Student: What are the two sequences?

Tutor: The target is a DUF3887 domain-containing protein from Chryseobacterium, possibly just one domain of it: MKKFLLFFSLFFSAVVFAQSPEQKQILKETQSFMTFLEQKNYDKILEMSHPALTEKFEKQMMIDGFKMIFEGNDQFSMKLNPIADSAYKVSDVYKDGTSQYAFVSFPMNMEMTFKNQKFDADTKKMMVNMMEVQGMKAKFVNDSTLNISKLALTVALKDQSTNNQWKYINHDENNPFYTTIVPVEIIKSAKSYYSDLLLKQKENAN

The binder is a nanobody, numbered sequentially rather than by an antibody scheme, and starts as: QVQLQESGGGLVQAGGSLRLSCAASGSLFFILWMGWYRQAPGKQREFVAISMDDADYYAGSVKGRFTISRDNAKNTVYLQMNSLEPEDTAVYYCNVLSLLGSYWGQGTQVTVSA

Modelled complex:
């Protein structure tokens, strides 16, 4: 019995899309946000942020807001956990008229410690449920420390409003600091991109 | 569930005064700020005032005329609006940021006639 072996040369062309110089710049600058935050250098953070933030809102208000969110106050303290550079993802660079924009996603993880408070089991469950309704993952590490995580998305924008430089602002549809500054078409694009990322995360976790 | 109830809106003549109130109720934990925004017809919602910790911040167009205040025991924020101008006509929205989320009221209409 003769067996015929057919050898088919299968060429698998892997199309590797290298990141553009602009994508590399956007990624590097977004990663530097964590460096400035660890240094508590909120002036540098505002300098890389969309300029309308300090044009429409007082600079000191923005600094005080950053301090409260990333350091805490008399009632709680905050700790931002390190983010590996490899965990950042940059989108394609999109064009809309004279505007250019891109998105950077990264896993944000923070620990909040409540000063002089301990929570009972029912209160902890309620707090976790409310944070989950807001799209965050939350877990109490102990009776007074809450671990919070979410997939964060930053919009990189370059147009006349940014003096033709790449500037950054976090995507948050409930935040008037974002929705009064970024064009609605870019917000819609960011929302669609973010929804696709969340779906991919859910599929990969299963 | 968090609920915000604005009150105190209405019709007033130019040069008059109004006091807005916003009471927050429900499962609120650690309010970071309470504030006011407004939206005139055909315009984007704009910042008016925020009370954050021990400091108050105002939009330039309302400084000296509007005063924000807070009653932490009642989880209530107030906006005293003096020397009202027709340009202040808008729906005024309460905003609360807590550690557990950001919340908006339904809005209260303020109309300032010439």
């Amino acid at each position: 019995m003769k067996k015929f072996l057919l050898f088919f040369s299968l060429f698998f062309s892997a199309v590797v899309f290298a990141q553009s110089p602009e994508q590399k710049q956007i990624l590097k600058e977004t990663q530097s946000f964590m460096t400035f935050l660890e240094q508590k250098n909120y002036d540098k953070i505002l300098e890389m942020s969309h300029p309308a933030l300090t044009e429409k809102f007082e600079k000191q208000m923005m600094i005080d807001g950053f301090k409260m969110i990333f350091e805490g106050n008399d009632q709680f303290s905050m700790k931002l956990n390190p983010i590996a550079d490899s965990a950042y993802k940059v989108s394609d660079v999109y064009k809309d008229g004279t505007s250019q924009y891109a998105f950077v996603s990264f896993p944000m993880n923070m620990e909040m410690t409540f000063k002089n408070q301990k929570f009972d089991a029912d209160t902890k469950k309620m707090m976790v449920n409310m944070m989950e309704v807001q799209g965050m993952k939350a877990k109490f590490v102990n009776d007074s420390t809450l671990n919070i995580s979410k997939l964060a998305l930053t919009v990189a924008l370059k147009d006349q409003s940014t003096n033709n430089q790449w500037k950054y602002i976090n995507h948050d549809e409930n935040n008037p600091f974002y929705t009064t500054i970024v064009p609605v078409e870019i917000i819609k694009s960011a929302k669609s991109y973010y929804s696709d990322l969340l779906l991919k995360q859910k599929e990969n976790a299963n | 569930q968090v609920q915000l109830q604005e009150s105190g809106g209405g019709l007033v003549q130019a040069g008059g005064s109004l006091r807005l109130s916003c009471a927050a109720s429900g499962s609120l934990f650690f309010i970071l700020w309470m504030g006011w925004y407004r939206q005139a017809p055909g315009k984007q919602r704009e910042f008016v005032a925020i009370s954050m910790d021990d400091a108050d911040y105002y939009a330039g167009s309302v400084k000296g005329r509007f005063t924000i205040s807070r009653d932490n025991a009642k989880n209530t924020v107030y906006l005293q609006m003096n020397s009202l101008e027709p340009e202040d006509t808008a729906v005024y929205y309460c905003n609360v940021l807590s550690l557990l989320g950001s919340y908006w009221g339904q809005g209260t209409q303020v109309t300032v006639s010439a």

Student: Where do they meet?

Tutor: On a largely hydrophobic target surface, with helix residues such as M61, M68, M130 and M131 and strand residues F76, M112 and F114. Polar D64, N73 and Q75 also take part. The binder uses all three CDR loops and some framework. Every structure and binding effect here is a computed estimate that experiments would need to confirm.

Student: Is the mutant with D53A and Y57V, both in CDR2, a stronger binder?

Tutor: No, it is predicted to be far weaker. Binder D53 hydrogen-bonds to target N73, while binder Y57 lies against target M61 and hydrogen-bonds to D64. Neither new side chain can make such bonds. The mutant has no reliable pose, so its contacts are unknown, and neither mutation can be blamed alone.

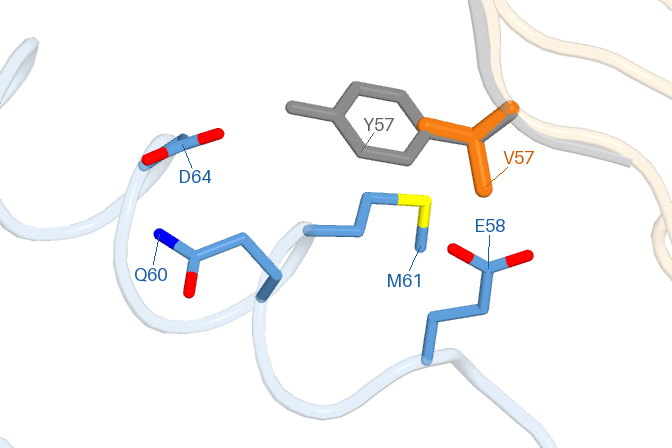
Y57V laid onto the earlier pose near target E58, Q60, M61 and D64, with the old side chain gray, the new one orange and target residues blue. Here and below, any dashes link polar atoms that lie close in one sampled model; the text goes by what most predictions agree on, which may be fewer bonds.

Student: Do L28V and F30I in CDR1 render the binder less effective?

Tutor: No, more effective in the prediction, and this becomes the running best. Binder F30 touches target Q75, F114 and F119, whereas I30 sits against F76 and F114. The smaller, branched side chain may fit those rings better. Position 28 makes no lasting contact either way, though it could contribute indirectly.

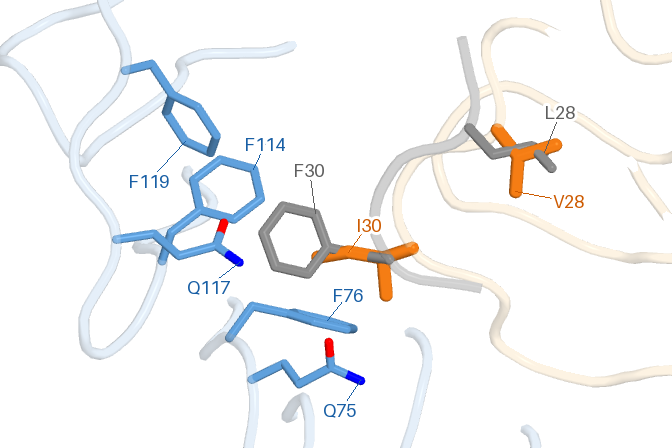
F30I and L28V, with target Q75, F76, F114, Q117 and F119.

Student: Gain, loss or no change from S27A with Y57N?

Tutor: A large predicted loss. In CDR1, A27 keeps target M130 and adds M126. But binder Y57 spans target E58, Q60 and M61 while bonding to D64, and the shorter N57 trades all that for the target's K56 backbone and F57. That trade is the likelier cause.

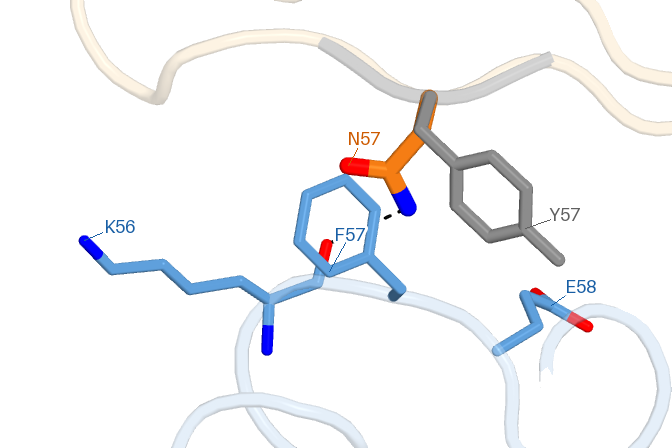
Y57N near target K56, F57 and E58, with the old binder laid onto the new pose.

Student: Is binding preserved with S27P and D53E?

Tutor: Preserved and improved, by prediction, so both carry forward. P27 adds target M126 to the M130 contact, and binder F29 gains target T123 and M126. Proline may steady the loop against these methionines. In the previous best, binder D53 only rests against target M68, while the longer E53 hydrogen-bonds to N73, despite the like charge of nearby D74. Either mutation could be responsible.

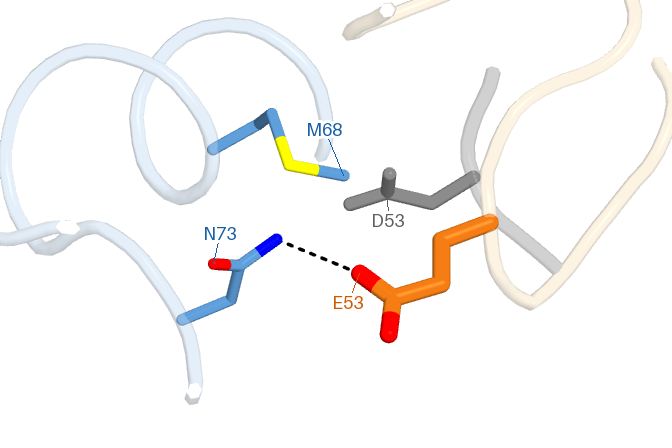
D53E with target M68 and N73.

Student: Quick sanity check on Y57F: gain, loss, or wash?

Tutor: A large computed loss. The ring still lies along target E58, Q60 and M61, but without the hydroxyl, the hydrogen bond to D64 disappears. Since nothing else is mutated, this strongly suggests that the bond matters and the ring alone is insufficient.

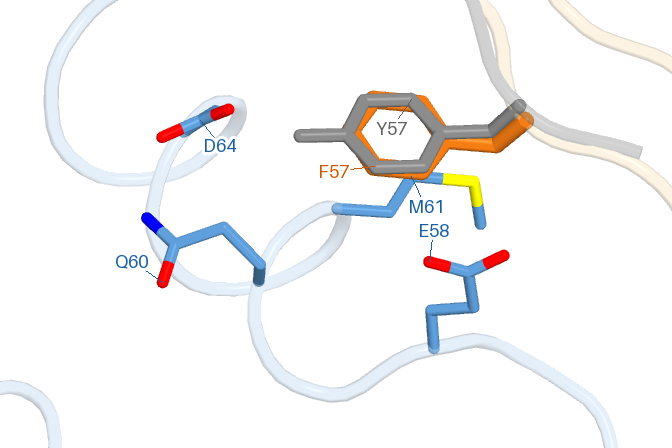
Y57F with target E58, Q60, M61 and D64.

Student: Does F29H with L100N represent an improvement?

Tutor: No, a predicted regression. Binder F29 nestles among target F119, T123, M126, M127 and M130, while H29 only grazes F119. In CDR3, N100 keeps M130 and M131 and adds Q134 and a hydrogen bond to M130's backbone, but loses M127. Polar side chains probably suit this methionine-rich patch poorly, though the two effects can't be separated.

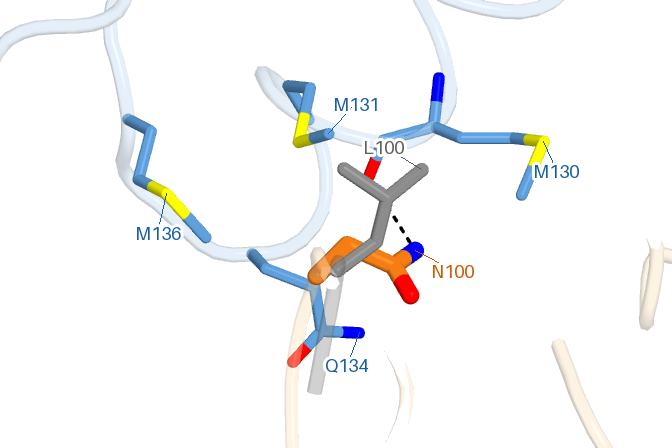
L100N near target M130, M131, Q134 and M136, with the old binder laid onto the new pose.

Student: Is the I30S mutant a stronger binder?

Tutor: No, it is expected to be weaker. Binder I30 now contacts target Q75, F76 and F114. Serine hydrogen-bonds to Q75 but leaves both rings, and that bond apparently doesn't repay the lost hydrophobic contact.

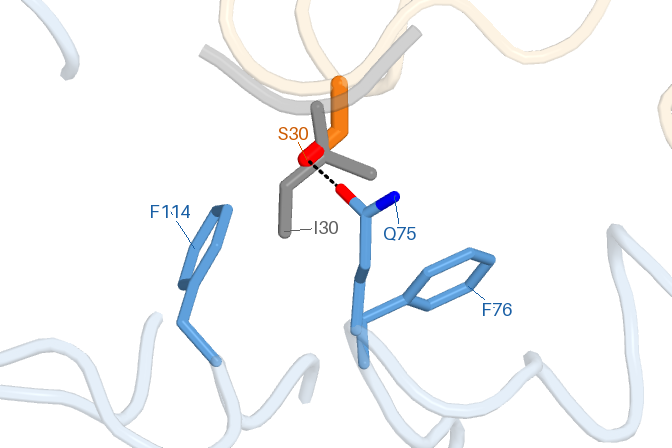
I30S with target Q75, F76 and F114.

Student: Does E53M make the binder less effective?

Tutor: Yes, less effective as modelled. Methionine removes the like-charge pairing with target D74, but forfeits the N73 hydrogen bond and merely brushes M68, N73, D74 and Q75. A long, oily side chain may find little to settle against on this mostly polar loop.

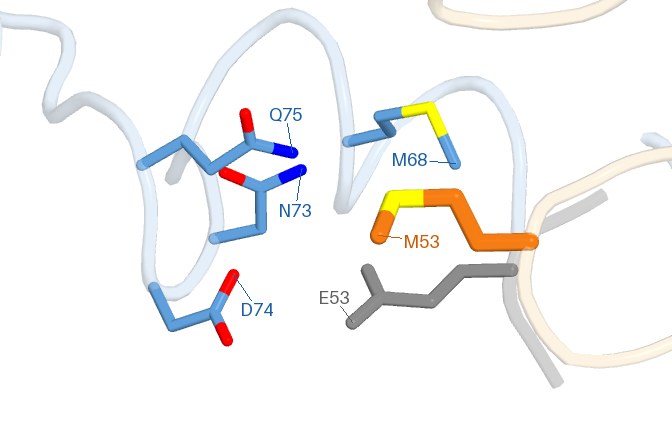
E53M with target M68, N73, D74 and Q75.

Student: Gain, loss or no change from I30W?

Tutor: A predicted loss. Tryptophan keeps target F114 but swaps Q75 and F76 for F119 and M127. Meanwhile binder F29 loses those same two, along with T123. The bulky ring seems to displace its own neighbour.

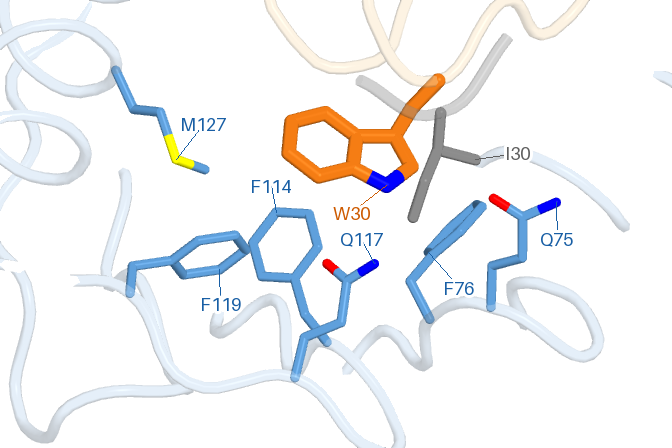
I30W with target Q75, F76, F114, Q117, F119 and M127.

Student: Is binding preserved with L99F, in CDR3?

Tutor: No, the computed binding is reduced. Binder L99 sits among target F76, M112 and F114. Phenylalanine keeps M112 and reaches M78, M131 and I148, but leaves both aromatics. Binder P27 and F29 also lose contacts, so the ring may be too large to fit without disturbing CDR1.

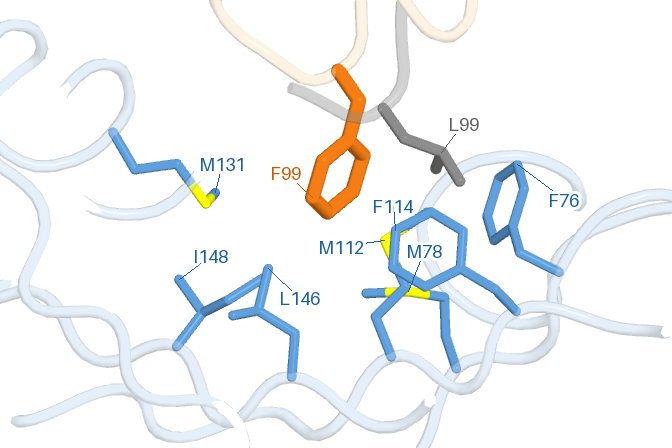
L99F with target F76, M78, M112, F114, M131, L146 and I148.

Student: And L99Q with L100N: gain, loss, or wash?

Tutor: A loss, by prediction. Q99 retains target F76 and M112 but not F114. N100 again bonds to the target's M130 backbone and loses M127. Burying amides among nonpolar residues is probably costly, although neither mutation is tested alone.

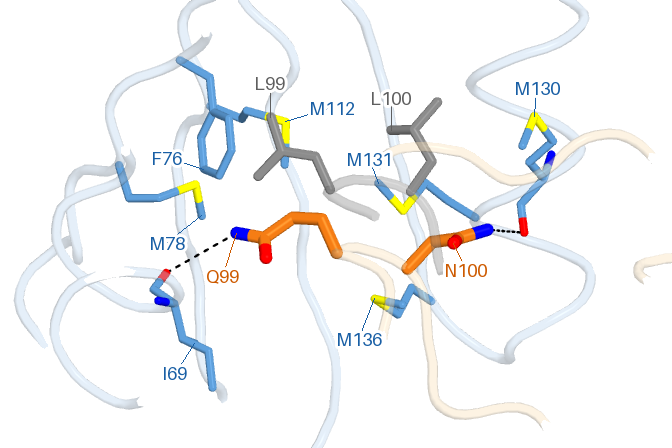
L99Q and L100N with target I69, F76, M78, M112, M130, M131 and M136.

Student: Does P27S with E53G improve binding?

Tutor: No, predicted binding is about the same, and the running best stands. S27 keeps target M130 but loses M126, G53 makes no lasting contact, and binder F29 loses several partners. New contacts elsewhere, such as binder L100 with target Q134, might compensate, but the contacts don't really explain the tie. The N73 bond looks dispensable, so its loss may not be the whole story for E53M.

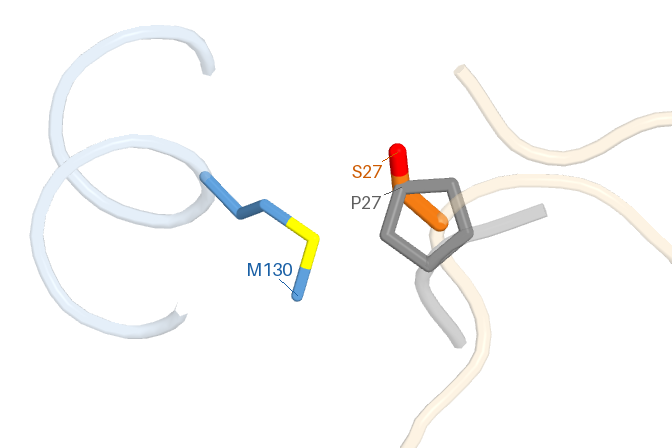
P27S near target M130, with the old binder laid onto the new pose.

Student: Is the L99V mutant a stronger binder?

Tutor: Yes, it is predicted to be stronger, and it becomes the running best. Valine touches the same target F76, M112 and F114 as leucine. Elsewhere, binder Q44 gains a hydrogen bond to the target's T179 backbone and F29 loses M130. The compact side chain may sit more comfortably, but the contacts alone don't establish why.

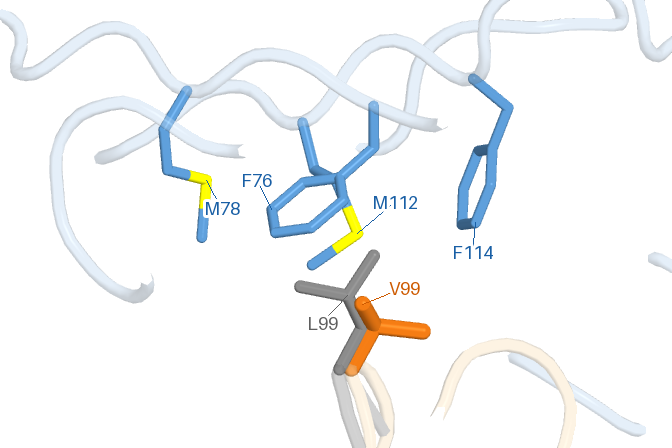
L99V with target F76, M78, M112 and F114.

Student: Do Y57K and V99K render the binder less effective?

Tutor: Yes, far less effective in the prediction, with no dependable pose to inspect. The pair removes the tyrosine that bonds to target D64 and puts a charge where valine meets F76, M112 and F114. Either could plausibly do the damage.

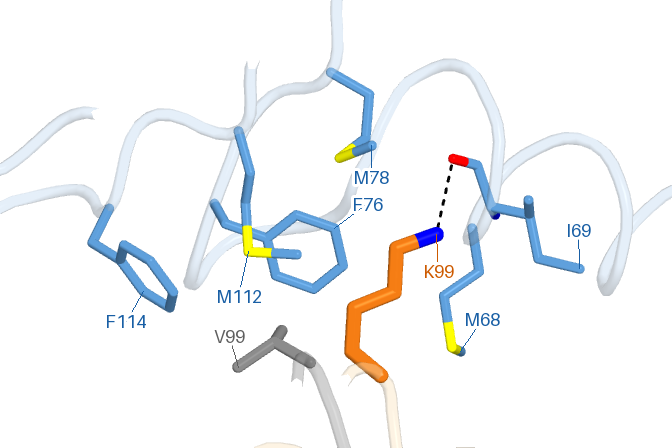
V99K with target M68, I69, F76, M78, M112 and F114.

Student: Gain, loss or no change from L97E and S102D, both in CDR3?

Tutor: Essentially no predicted change, so neither is kept. E97 gives up leucine's contact with target I69, which seems to matter little. Binder position 102 hydrogen-bonds to target Q134 through its own backbone, which aspartate does just as serine does.

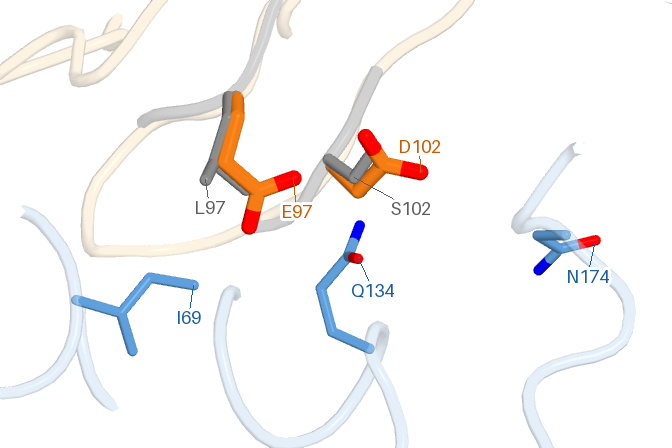
S102D and L97E with target I69, Q134 and N174.

Student: Is binding preserved with M52I and Y57K in CDR2?

Tutor: No, it is predicted to fall sharply. Binder M52 lies against target D64 and G65, while I52 moves to M61. K57 touches target F57, E58 and M61 but makes no bond to D64, despite its opposite charge. That fits the other losses at position 57, though M52I may contribute.

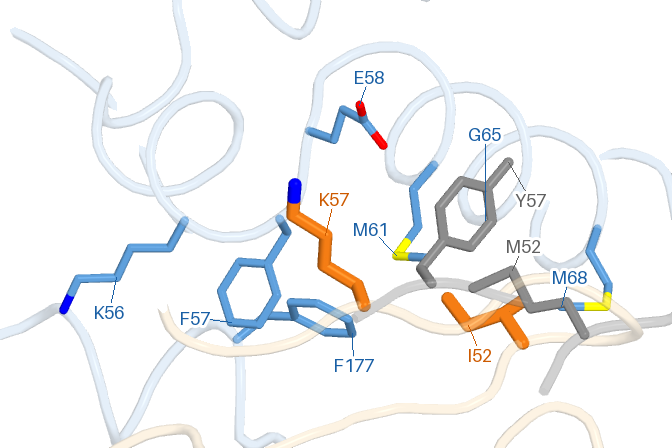
Y57K and M52I with target K56, F57, E58, M61, G65, M68 and F177.

Student: Which design is best overall?

Tutor: The one carrying S27P, L28V, F30I, D53E and L99V: QVQLQESGGGLVQAGGSLRLSCAASGPVFIILWMGWYRQAPGKQREFVAISMEDADYYAGSVKGRFTISRDNAKNTVYLQMNSLEPEDTAVYYCNVLSVLGSYWGQGTQVTVSA

It is predicted to bind far better than the start, with a confidently modelled interface.

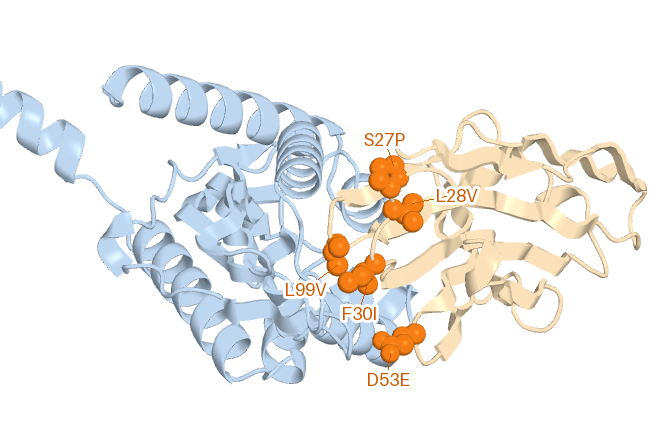
The final complex, with the target pale blue, the binder pale orange and side chains that differ from the start as orange spheres.

Student: So what does this target want from a binder?

Tutor: The predictions favor tyrosine at binder position 57, with its ring against target M61 and its hydroxyl bonded to D64. Every mutant replacing it fares far worse.

They favor modest, branched hydrophobic side chains against target F76 and F114, namely isoleucine at binder position 30 and valine at 99. Binder F29 and L100 cover the target's methionine-rich helix around M127, though the evidence for them comes from paired mutations. Binder positions 27, 53, 97 and 102 look more forgiving, although methionine at 53 is disfavored.

The predictions argue against bulky rings at 30 and 99, and against polar or charged side chains in the hydrophobic patches, even when they offer a new hydrogen bond.